User: The target is a DUF1798 family protein from Piscibacillus halophilus: MRLTEEIKNRDLEEMHHRYFYERKFDRKNYDDFNLMKQEATPVFEKIEKWEEEANTHVHKLPIFPNQIKNTKDNIEIMILHSYFNDVRKKRFVELYQSVQYNLNLILDQ

The starting nanobody, numbered sequentially along its chain, is: QVQLVESGGGLVQAEGSLRLSCLVSGDFFGLYIAGWYRQAPGKQREFVARINLLDRTKYADSVRGRFTISKDNSKKTLYLQMGSLQPEDTAVYYCRLVFNDDYWGQGTQVTVSS

The predicted pose of the binder on its target:
């Protein structure tokens, strides 16, 4: 699954970098809201396509359908946290590790 | 601070309809990821519907085709249109907003009589 590799190697790493090293976006700032929405929209679209593709092939994958749903939900949450940096570091790392684990299960098959 | 206030619950006859609303207060722009859950007496809270940043929706199998989730970002309001209601839909319905933590409303009771 090409999208799985893209999400793991590009989008997930961009979220990690943004959370730790880039400026914190302000939910009270209209320009920050618009910039976040503009930048995140194609990533949200990509993970929608990823979920559809993964569900179509789930019978061939070493994961259950609820793991696909949880991975998508966690990625969406991480996108928001990576911009607003409004969650504790431990929580962000837990989400990152959970997503990475599930994506690796799919890729290592 | 973020607060969620549900409304629109009540008593309705089977095959009836209700529209739930969830008003979200706080100094921010738009709703991003939100949803509805429900809890019947003696049961665990269960997923009903979810809507994301792109207005893409997902439903529990038990409500697909009968319920519709929507949101109005300018009003910071989440909606659940419930149709073809059955007694098994009886529950307390909670709205949920995903922010830095999960925020939940206090719930609104929906009771469907035979």
């Amino acid at each position: 699954m090409r999208l799985t590799e893209e999400i793991k190697n590009r989008d997930l790493e961009e979220m990690h970098h943004r959370y730790f090293y880039e400026r914190k976006f302000d939910r009270k700032n209209y320009d920050d809201f618009n910039l976040m929405k503009q930048e995140a929209t194609p990533v949200f679209e990509k993970i929608e396509k990823w979920e559809e593709e993964a569900n179509t092939h789930v019978h061939k994958l070493p994961i259950f359908p609820n793991q696909i749903k949880n991975t998508k939900d966690n990625i969406e949450i991480m996108i928001l946290h990576s911009y607003f940096n409004d969650v504790r570091k431990k929580r962000f790392v837990e989400l990152y590790q959970s997503v990475q684990y599930n994506l690796n299960l799919i890729l290592d098959q | 601070q973020v607060q969620l206030v549900e409304s629109g619950g009540g008593l309705v006859q089977a095959e009836g309809s209700l529209r739930l609303s969830c008003l979200v207060s706080g100094d921010f722009f738009g709703l991003y990821i939100a949803g509805w859950y429900r809890q019947a007496p003696g049961k665990q809270r269960e997923f009903v519907a979810r809507i994301n940043l792109l207005d893409r929706t997902k439903y529990a199998d038990s409500v697909r085709g009968r319920f519709t989730i929507s949101k109005d970002n300018s009003k910071k309001t989440l909606y659940l249109q419930m149709g073809s209601l059955q007694p098994e839909d009886t529950a307390v319905y909670y709205c949920r907003l995903v922010f830095n933590d999960d925020y939940w409303g206090q719930g609104t009771q929906v009771t469907v009589s035979s």

Model: All structures and binding outcomes here are computed predictions, not measurements.

User: The first candidate is Asp27Val/Leu54Gln/Asn100Arg. Binder Asp27 touches target Lys28, Leu54 lies against target Thr41, Phe44 and Glu45, and Asn100 meets target Asp86. Does it bind more tightly or more loosely than the template, our best design so far?

Model: Far more loosely, by prediction. No reliable bound arrangement emerges, so the contacts cannot show which swap is responsible.

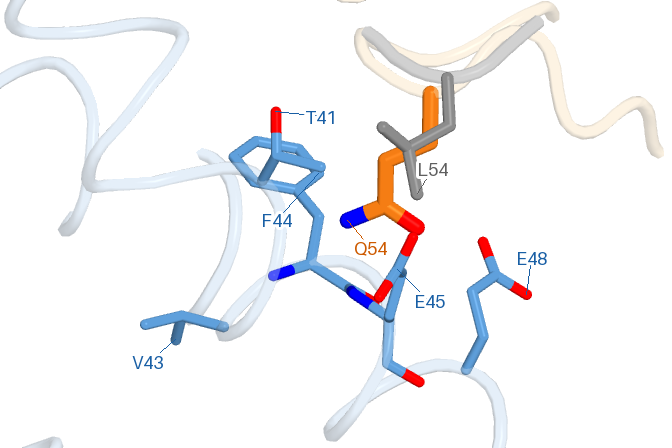
Leu54Gln is overlaid on the template's pose near target Thr41, Phe44 and Glu45, with the old side chain gray, the new one orange and target residues blue. Here and below, any dashes link polar atoms that lie close in one sampled model; the text goes by what most predictions agree on, which may be fewer bonds.

User: In Phe29Trp/Phe99Asn/Asn100Lys, binder Phe29 starts against target Lys28, Asn29, Tyr30 and Phe33, Phe99 against target Arg27, and Asn100 against target Asp86. Is this a gain or a loss?

Model: A large predicted loss, with no dependable placement on the target. Enlarging one aromatic side chain and removing another may both disturb packing.

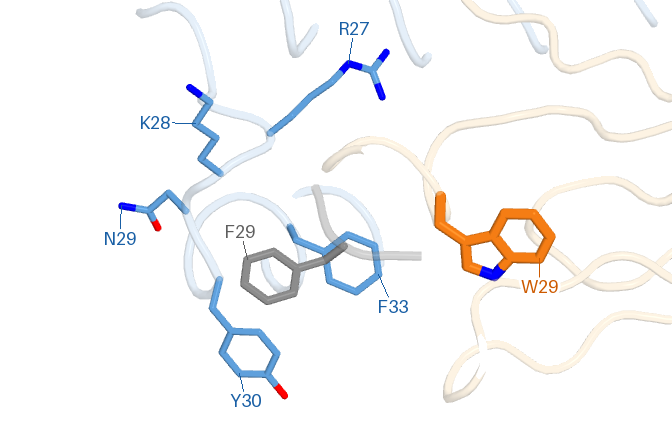
Phe29Trp is overlaid on the template's pose beside target Lys28, Tyr30 and Phe33.

User: Asp27Ser/Phe29Gln/Ile33Lys changes two CDR1 neighbors of target Lys28, plus binder Ile33, which rests on target Glu76 and Leu80. Does it leave binding intact?

Model: No, predicted binding is severely impaired, and the binder's position is uncertain. Replacing hydrophobic contact residues with polar ones is a plausible cause.

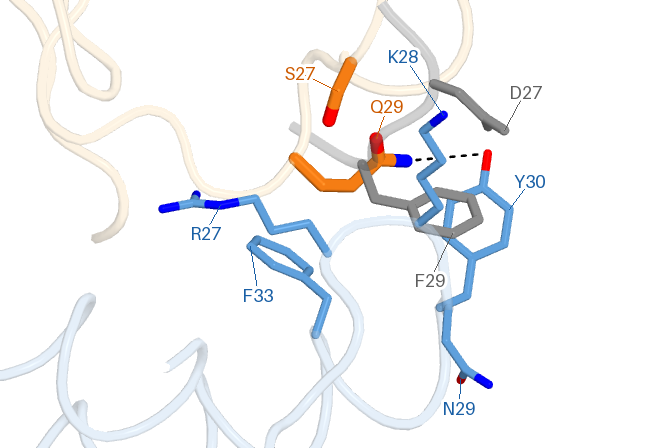
Phe29Gln and Asp27Ser appear with target Lys28, Tyr30 and Phe33.

User: Next is Tyr32Glu/Asn52Trp/Lys58Glu. Binder Tyr32 contacts target Phe33, Met36, Leu80 and Phe84. Binder Asn52 hydrogen-bonds to target Glu48 and Glu76, and Lys58 forms a salt bridge with target Glu51. Tighter or looser?

Model: Much looser in the prediction, without a trustworthy pose. Charge on a hydrophobic patch, bulk at a polar site and a reversed charge could each contribute.

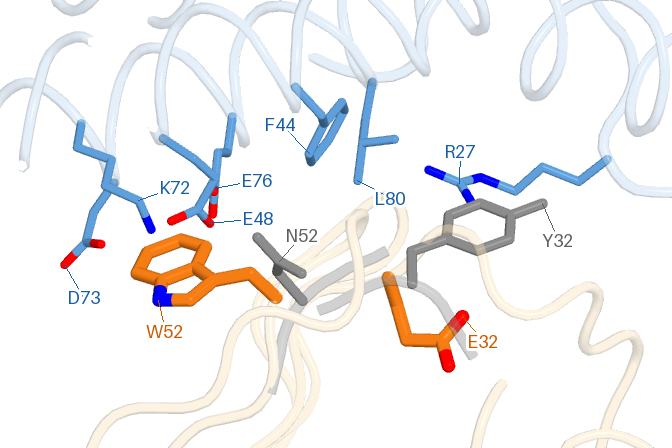
Tyr32Glu and Asn52Trp are overlaid on the template's pose near target Phe44, Glu48, Glu76 and Leu80.

User: Asn52Lys alone replaces that hydrogen-bonding CDR2 residue, which also touches target Phe44. Gain or loss?

Model: A large computed loss, with no convincing complex. Lysine might seem suited to the nearby target glutamates, but the site probably needs asparagine's shorter reach and hydrogen-bond geometry.

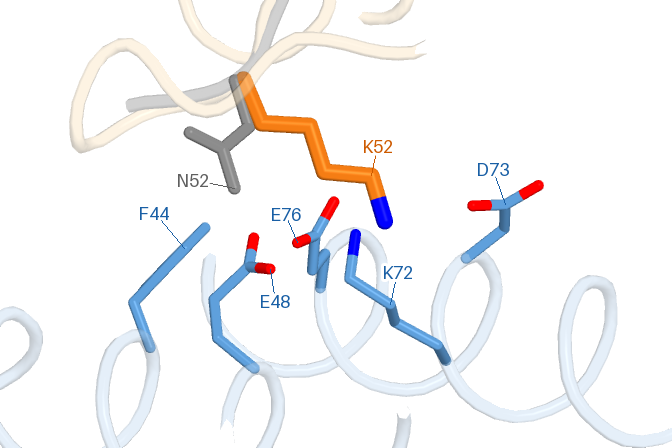
Asn52Lys is overlaid on the template's pose among target Phe44, Glu48 and Glu76.

User: Asp27Glu/Phe29Asp/Phe99Trp alters binder residues touching the target's Arg27 and Lys28 loop and nearby Tyr30 and Phe33. Is binding preserved?

Model: No, it is predicted to weaken. The binder shifts: Glu27 has no stable partner, Asp29 grazes target Arg27, and Trp99 only brushes target Ile77, His81 and Asp86. Binder Tyr32 also leaves target Phe33, Met36 and Leu80. The lost aromatic packing probably outweighs new contacts elsewhere.

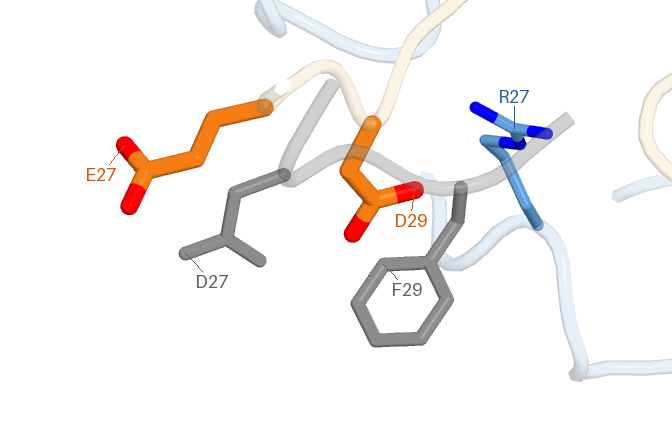
Phe29Asp and Asp27Glu appear near target Arg27, with the old binder overlaid on the new pose.

User: Lys58Asn replaces the CDR2 lysine that pairs with target Glu51 and lies against target Lys69. Is the hold tighter or looser?

Model: Far tighter, by prediction, and this becomes the template. Binder Asn58 only skims target Lys69. Binder Phe29 gains a backbone hydrogen bond with target Arg27, and Ile33 and Leu53 reach target Ile77 and Met36 respectively, although Asn52 loses its bond to target Glu48. Removing a positive charge beside target Lys69 may let the binder settle better.

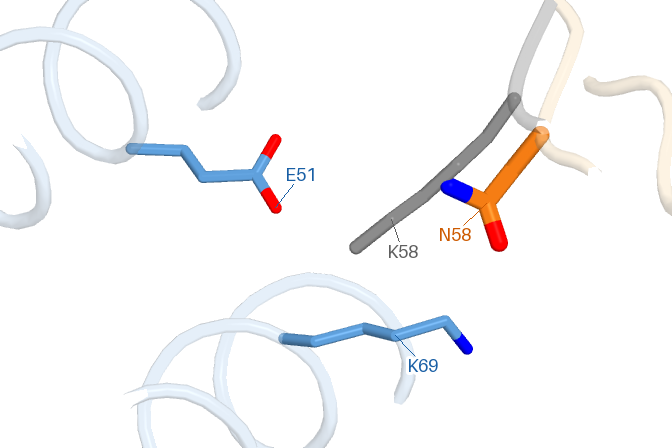
Lys58Asn is shown with target Glu51 and Lys69.

User: Phe99Tyr adds a hydroxyl to the CDR3 ring resting on target Arg27. Is that a gain or a loss?

Model: A predicted loss. Binder Tyr99 still meets target Arg27, and Asp101 gains a salt bridge to target Arg91, but binder Ile33 and Asn100 lose target Ile77 and Asp86 respectively. In this pose, the hydroxyl seems to unsettle packing without finding a partner.

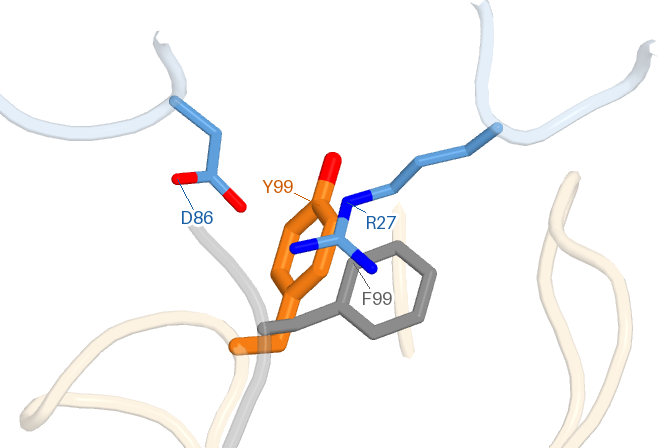
Phe99Tyr is shown with target Arg27 and Asp86.

User: In Phe28Tyr/Ile33Val/Arg56Gly, binder Phe28 starts on target Arg27, Ile33 on target Glu76, Ile77 and Leu80, and Arg56 in a salt bridge with target Glu48. Does binding hold up?

Model: No, modelled binding falls sharply. Binder Tyr28 and Val33 hardly reach target Arg27 and Leu80 respectively, and Gly56 makes no lasting contact. The two shortened side chains probably leave gaps against the target's helices.

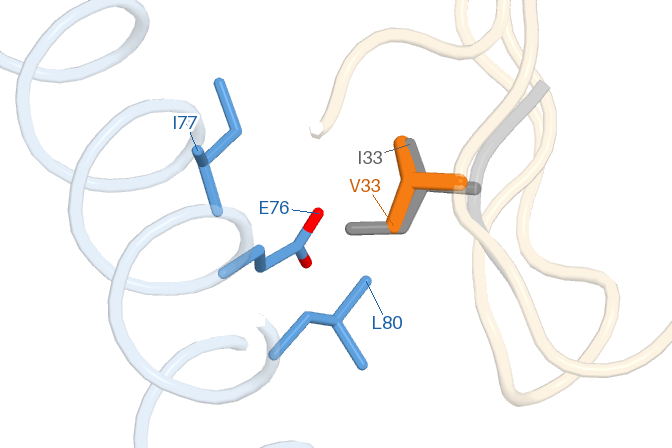
Ile33Val is shown with target Glu76, Ile77 and Leu80.

User: For Leu53Ala/Val98Arg/Phe99Tyr, binder Leu53 currently touches target Met36, Lys37 and Phe44, Val98 touches target Ile77, and Phe99 touches target Arg27. Does this candidate bind more tightly or more loosely?

Model: More tightly in the prediction, so it becomes the template. The pose shifts, leaving binder Ala53 with only light contacts. Binder Arg98 keeps target Ile77 and adds a salt bridge to target Asp73 and a hydrogen bond to target Asn74. Binder Tyr99 now nestles against target Ile77, Leu80 and His81 and hydrogen-bonds to target Asp86. The swap that hurt alone apparently suits this new pose, though none of the three can take sole credit.

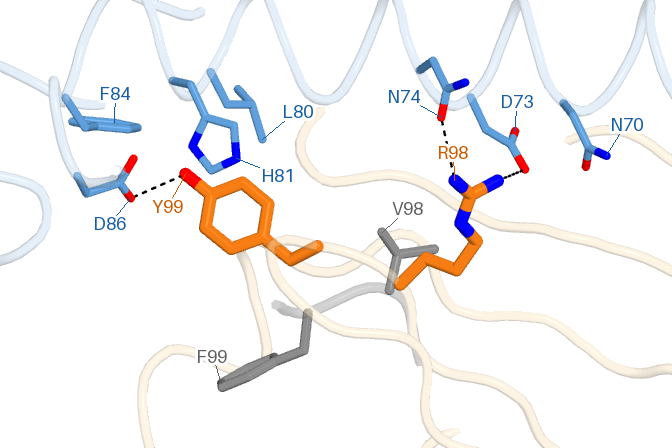
Phe99Tyr and Val98Arg appear with target Asp73, Asn74, His81 and Asp86, with the old binder overlaid on the new pose.

User: Next comes Ile33Tyr/Arg50Lys/Asn52Ile. Binder Ile33 sits on target Asp73 and Ile77, Arg50 forms salt bridges with target Asp73 and Glu76, and Asn52 hydrogen-bonds to that same glutamate. Gain or loss?

Model: A heavy predicted loss, with no reliable docking position. Disrupting the polar network on this acidic helix is a likely cause, since isoleucine's side chain cannot hydrogen-bond and lysine bridges neighboring acids less readily than arginine.

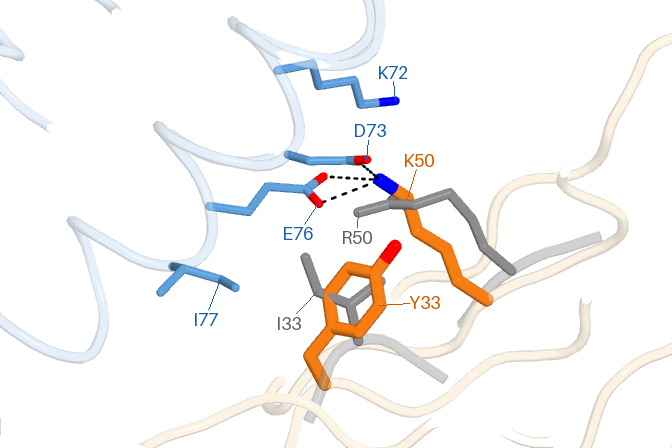
Arg50Lys and Ile33Tyr appear with target Asp73, Glu76 and Ile77.

User: Phe28Glu/Ile33Tyr/Asn100Thr changes the same isoleucine, along with binder Phe28, on target Arg27 and Lys28, and Asn100, which grazes target His81, Val87 and Arg91. Is binding left intact?

Model: No, it is expected to weaken. Binder Tyr33 hydrogen-bonds to target Glu76 and Thr100 meets target Val87, but Glu28 scarcely reaches target Arg27. Binder Leu31 also loses target Arg27, Phe33 and Phe84, suggesting that the new contacts cannot repay the lost CDR1 packing.

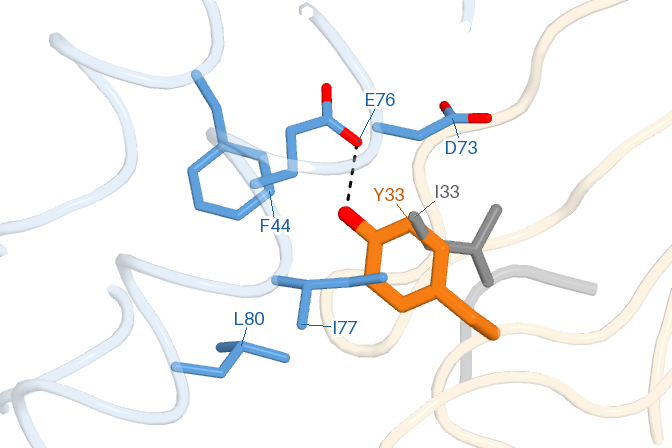
Ile33Tyr is shown with target Asp73, Glu76 and Ile77.

User: In Gly30Arg/Arg56Thr/Asp101Gly, binder Gly30 and Asp101 have no regular target partners, while Arg56 lies on target Phe44 and pairs with target Glu48. Tighter or looser?

Model: Tighter, as modelled, and this candidate becomes the template. Binder Arg30 lies against target Tyr30 and Phe33, hydrogen-bonding to the tyrosine. Binder Thr56 still touches target Glu48, while Gly101 stays unengaged. Binder Asn58 and Tyr99 gain hydrogen bonds to target Glu48 and His81 respectively. The added CDR1 reach may help, but the swaps are not separated.

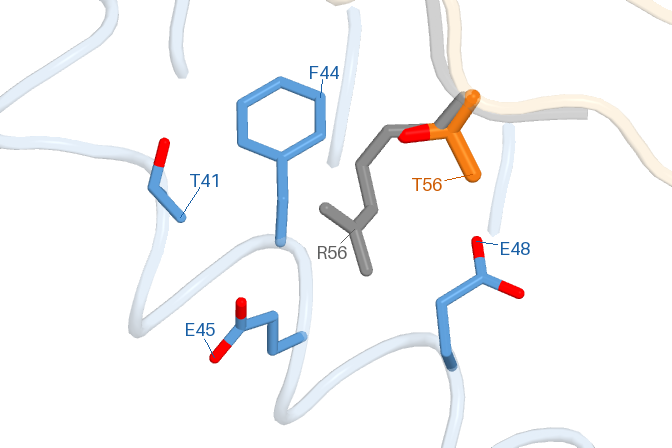
Arg56Thr is shown with target Phe44 and Glu48.

User: Arg98Ile replaces the binder arginine that bonds with target Asn70, Asp73 and Asn74 and leans on target Ile77. Is it a gain or a loss?

Model: Neither; the prediction is a wash, and the template stays. Binder Ile98 keeps target Ile77, Tyr99 regains it, and Asn100 settles on target Val87. Added packing may offset the lost polar bonds.

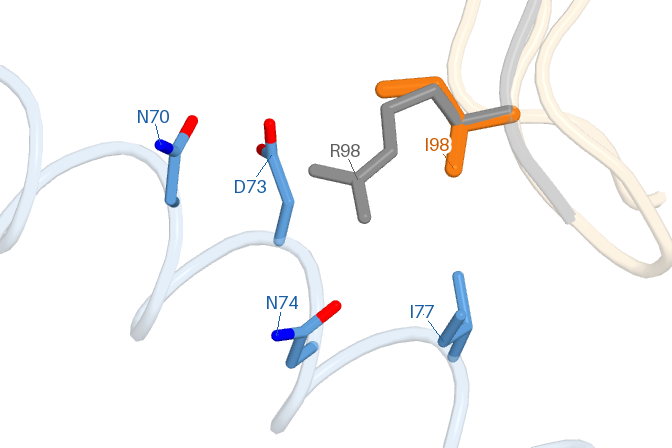
Arg98Ile is shown with target Asn70, Asp73, Asn74 and Ile77.

User: Phe28Asn/Arg98Lys/Tyr99Ile changes that arginine too. Binder Phe28 rests on target Arg27 and Lys28, and Tyr99 touches target Leu80 and hydrogen-bonds to target His81 and Asp86. Does binding stay intact?

Model: No, computed binding declines. Binder Asn28 hydrogen-bonds to target Arg27 and Lys98 keeps the bridge to target Asp73, but Ile99 retains only packing with target His81. A thinner set of CDR3 contacts may explain the decline.

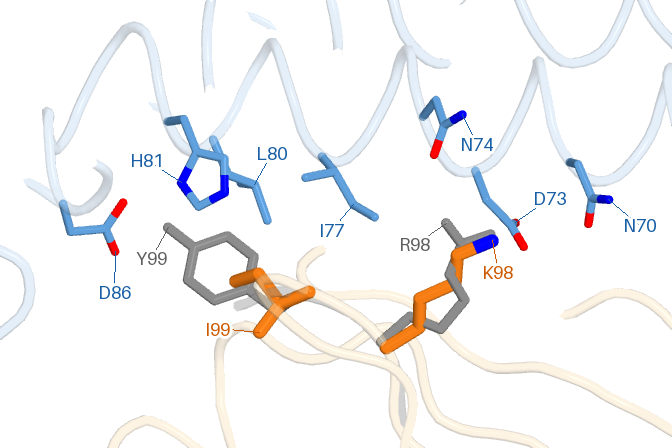
Tyr99Ile and Arg98Lys appear with target Asp73, Leu80, His81 and Asp86.

User: Tyr99Ile alone removes the binder's ring from target Leu80, His81 and Asp86. Is binding tighter or looser?

Model: Far looser, by prediction. Binder Ile99 merely brushes target Ile77 and His81, Leu31 loses target Leu80, and Arg98 loses its bond to target Asn70. Tyrosine probably anchors this pose by combining packing with hydrogen bonding. The previous candidate's other swaps may have cushioned its removal.

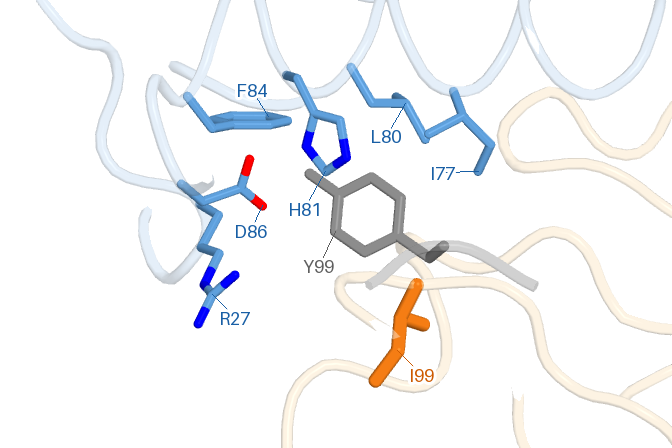
Tyr99Ile is shown with target Ile77, Leu80, His81 and Asp86.

User: Which design is best overall?

Model: The template carrying Gly30Arg/Leu53Ala/Arg56Thr/Lys58Asn/Val98Arg/Phe99Tyr/Asp101Gly, which has a confidently modelled interface and far better predicted binding than the start. Its sequence is: QVQLVESGGGLVQAEGSLRLSCLVSGDFFRLYIAGWYRQAPGKQREFVARINALDTTNYADSVRGRFTISKDNSKKTLYLQMGSLQPEDTAVYYCRLRYNGDYWGQGTQVTVSS

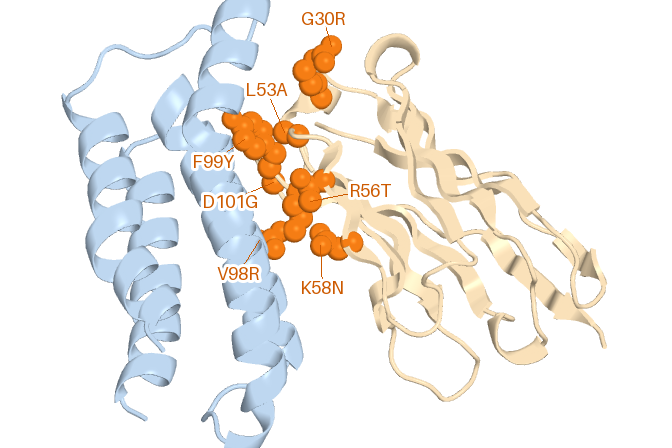
The final complex shows the target in pale blue and the binder in pale orange, with side chains that differ from the start as orange spheres.

User: What does this target want from a binder?

Model: The predictions favor hydrophobic CDR1 side chains: Phe28 against target Arg27 and Lys28, Leu31 against target Phe33, Leu80 and Phe84, and Ile33 against target Ile77. Binder Arg30 extends this surface to target Tyr30.

In CDR2, they favor Arg50 facing target Asp73 and Glu76, a compact Asn52 bonded to that glutamate, Leu54 on target Phe44, and a neutral Asn58 bonded to target Glu48 and Lys72. In CDR3, the final pose favors Tyr99 against target Leu80, His81 and Asp86, while position 98 accepts arginine or isoleucine over target Ile77.

They disfavor lysine at binder positions 52 and 58 and isoleucine at 99. Making CDR1's aromatic residues small and polar also looks unfavorable, though that evidence comes only from combined swaps.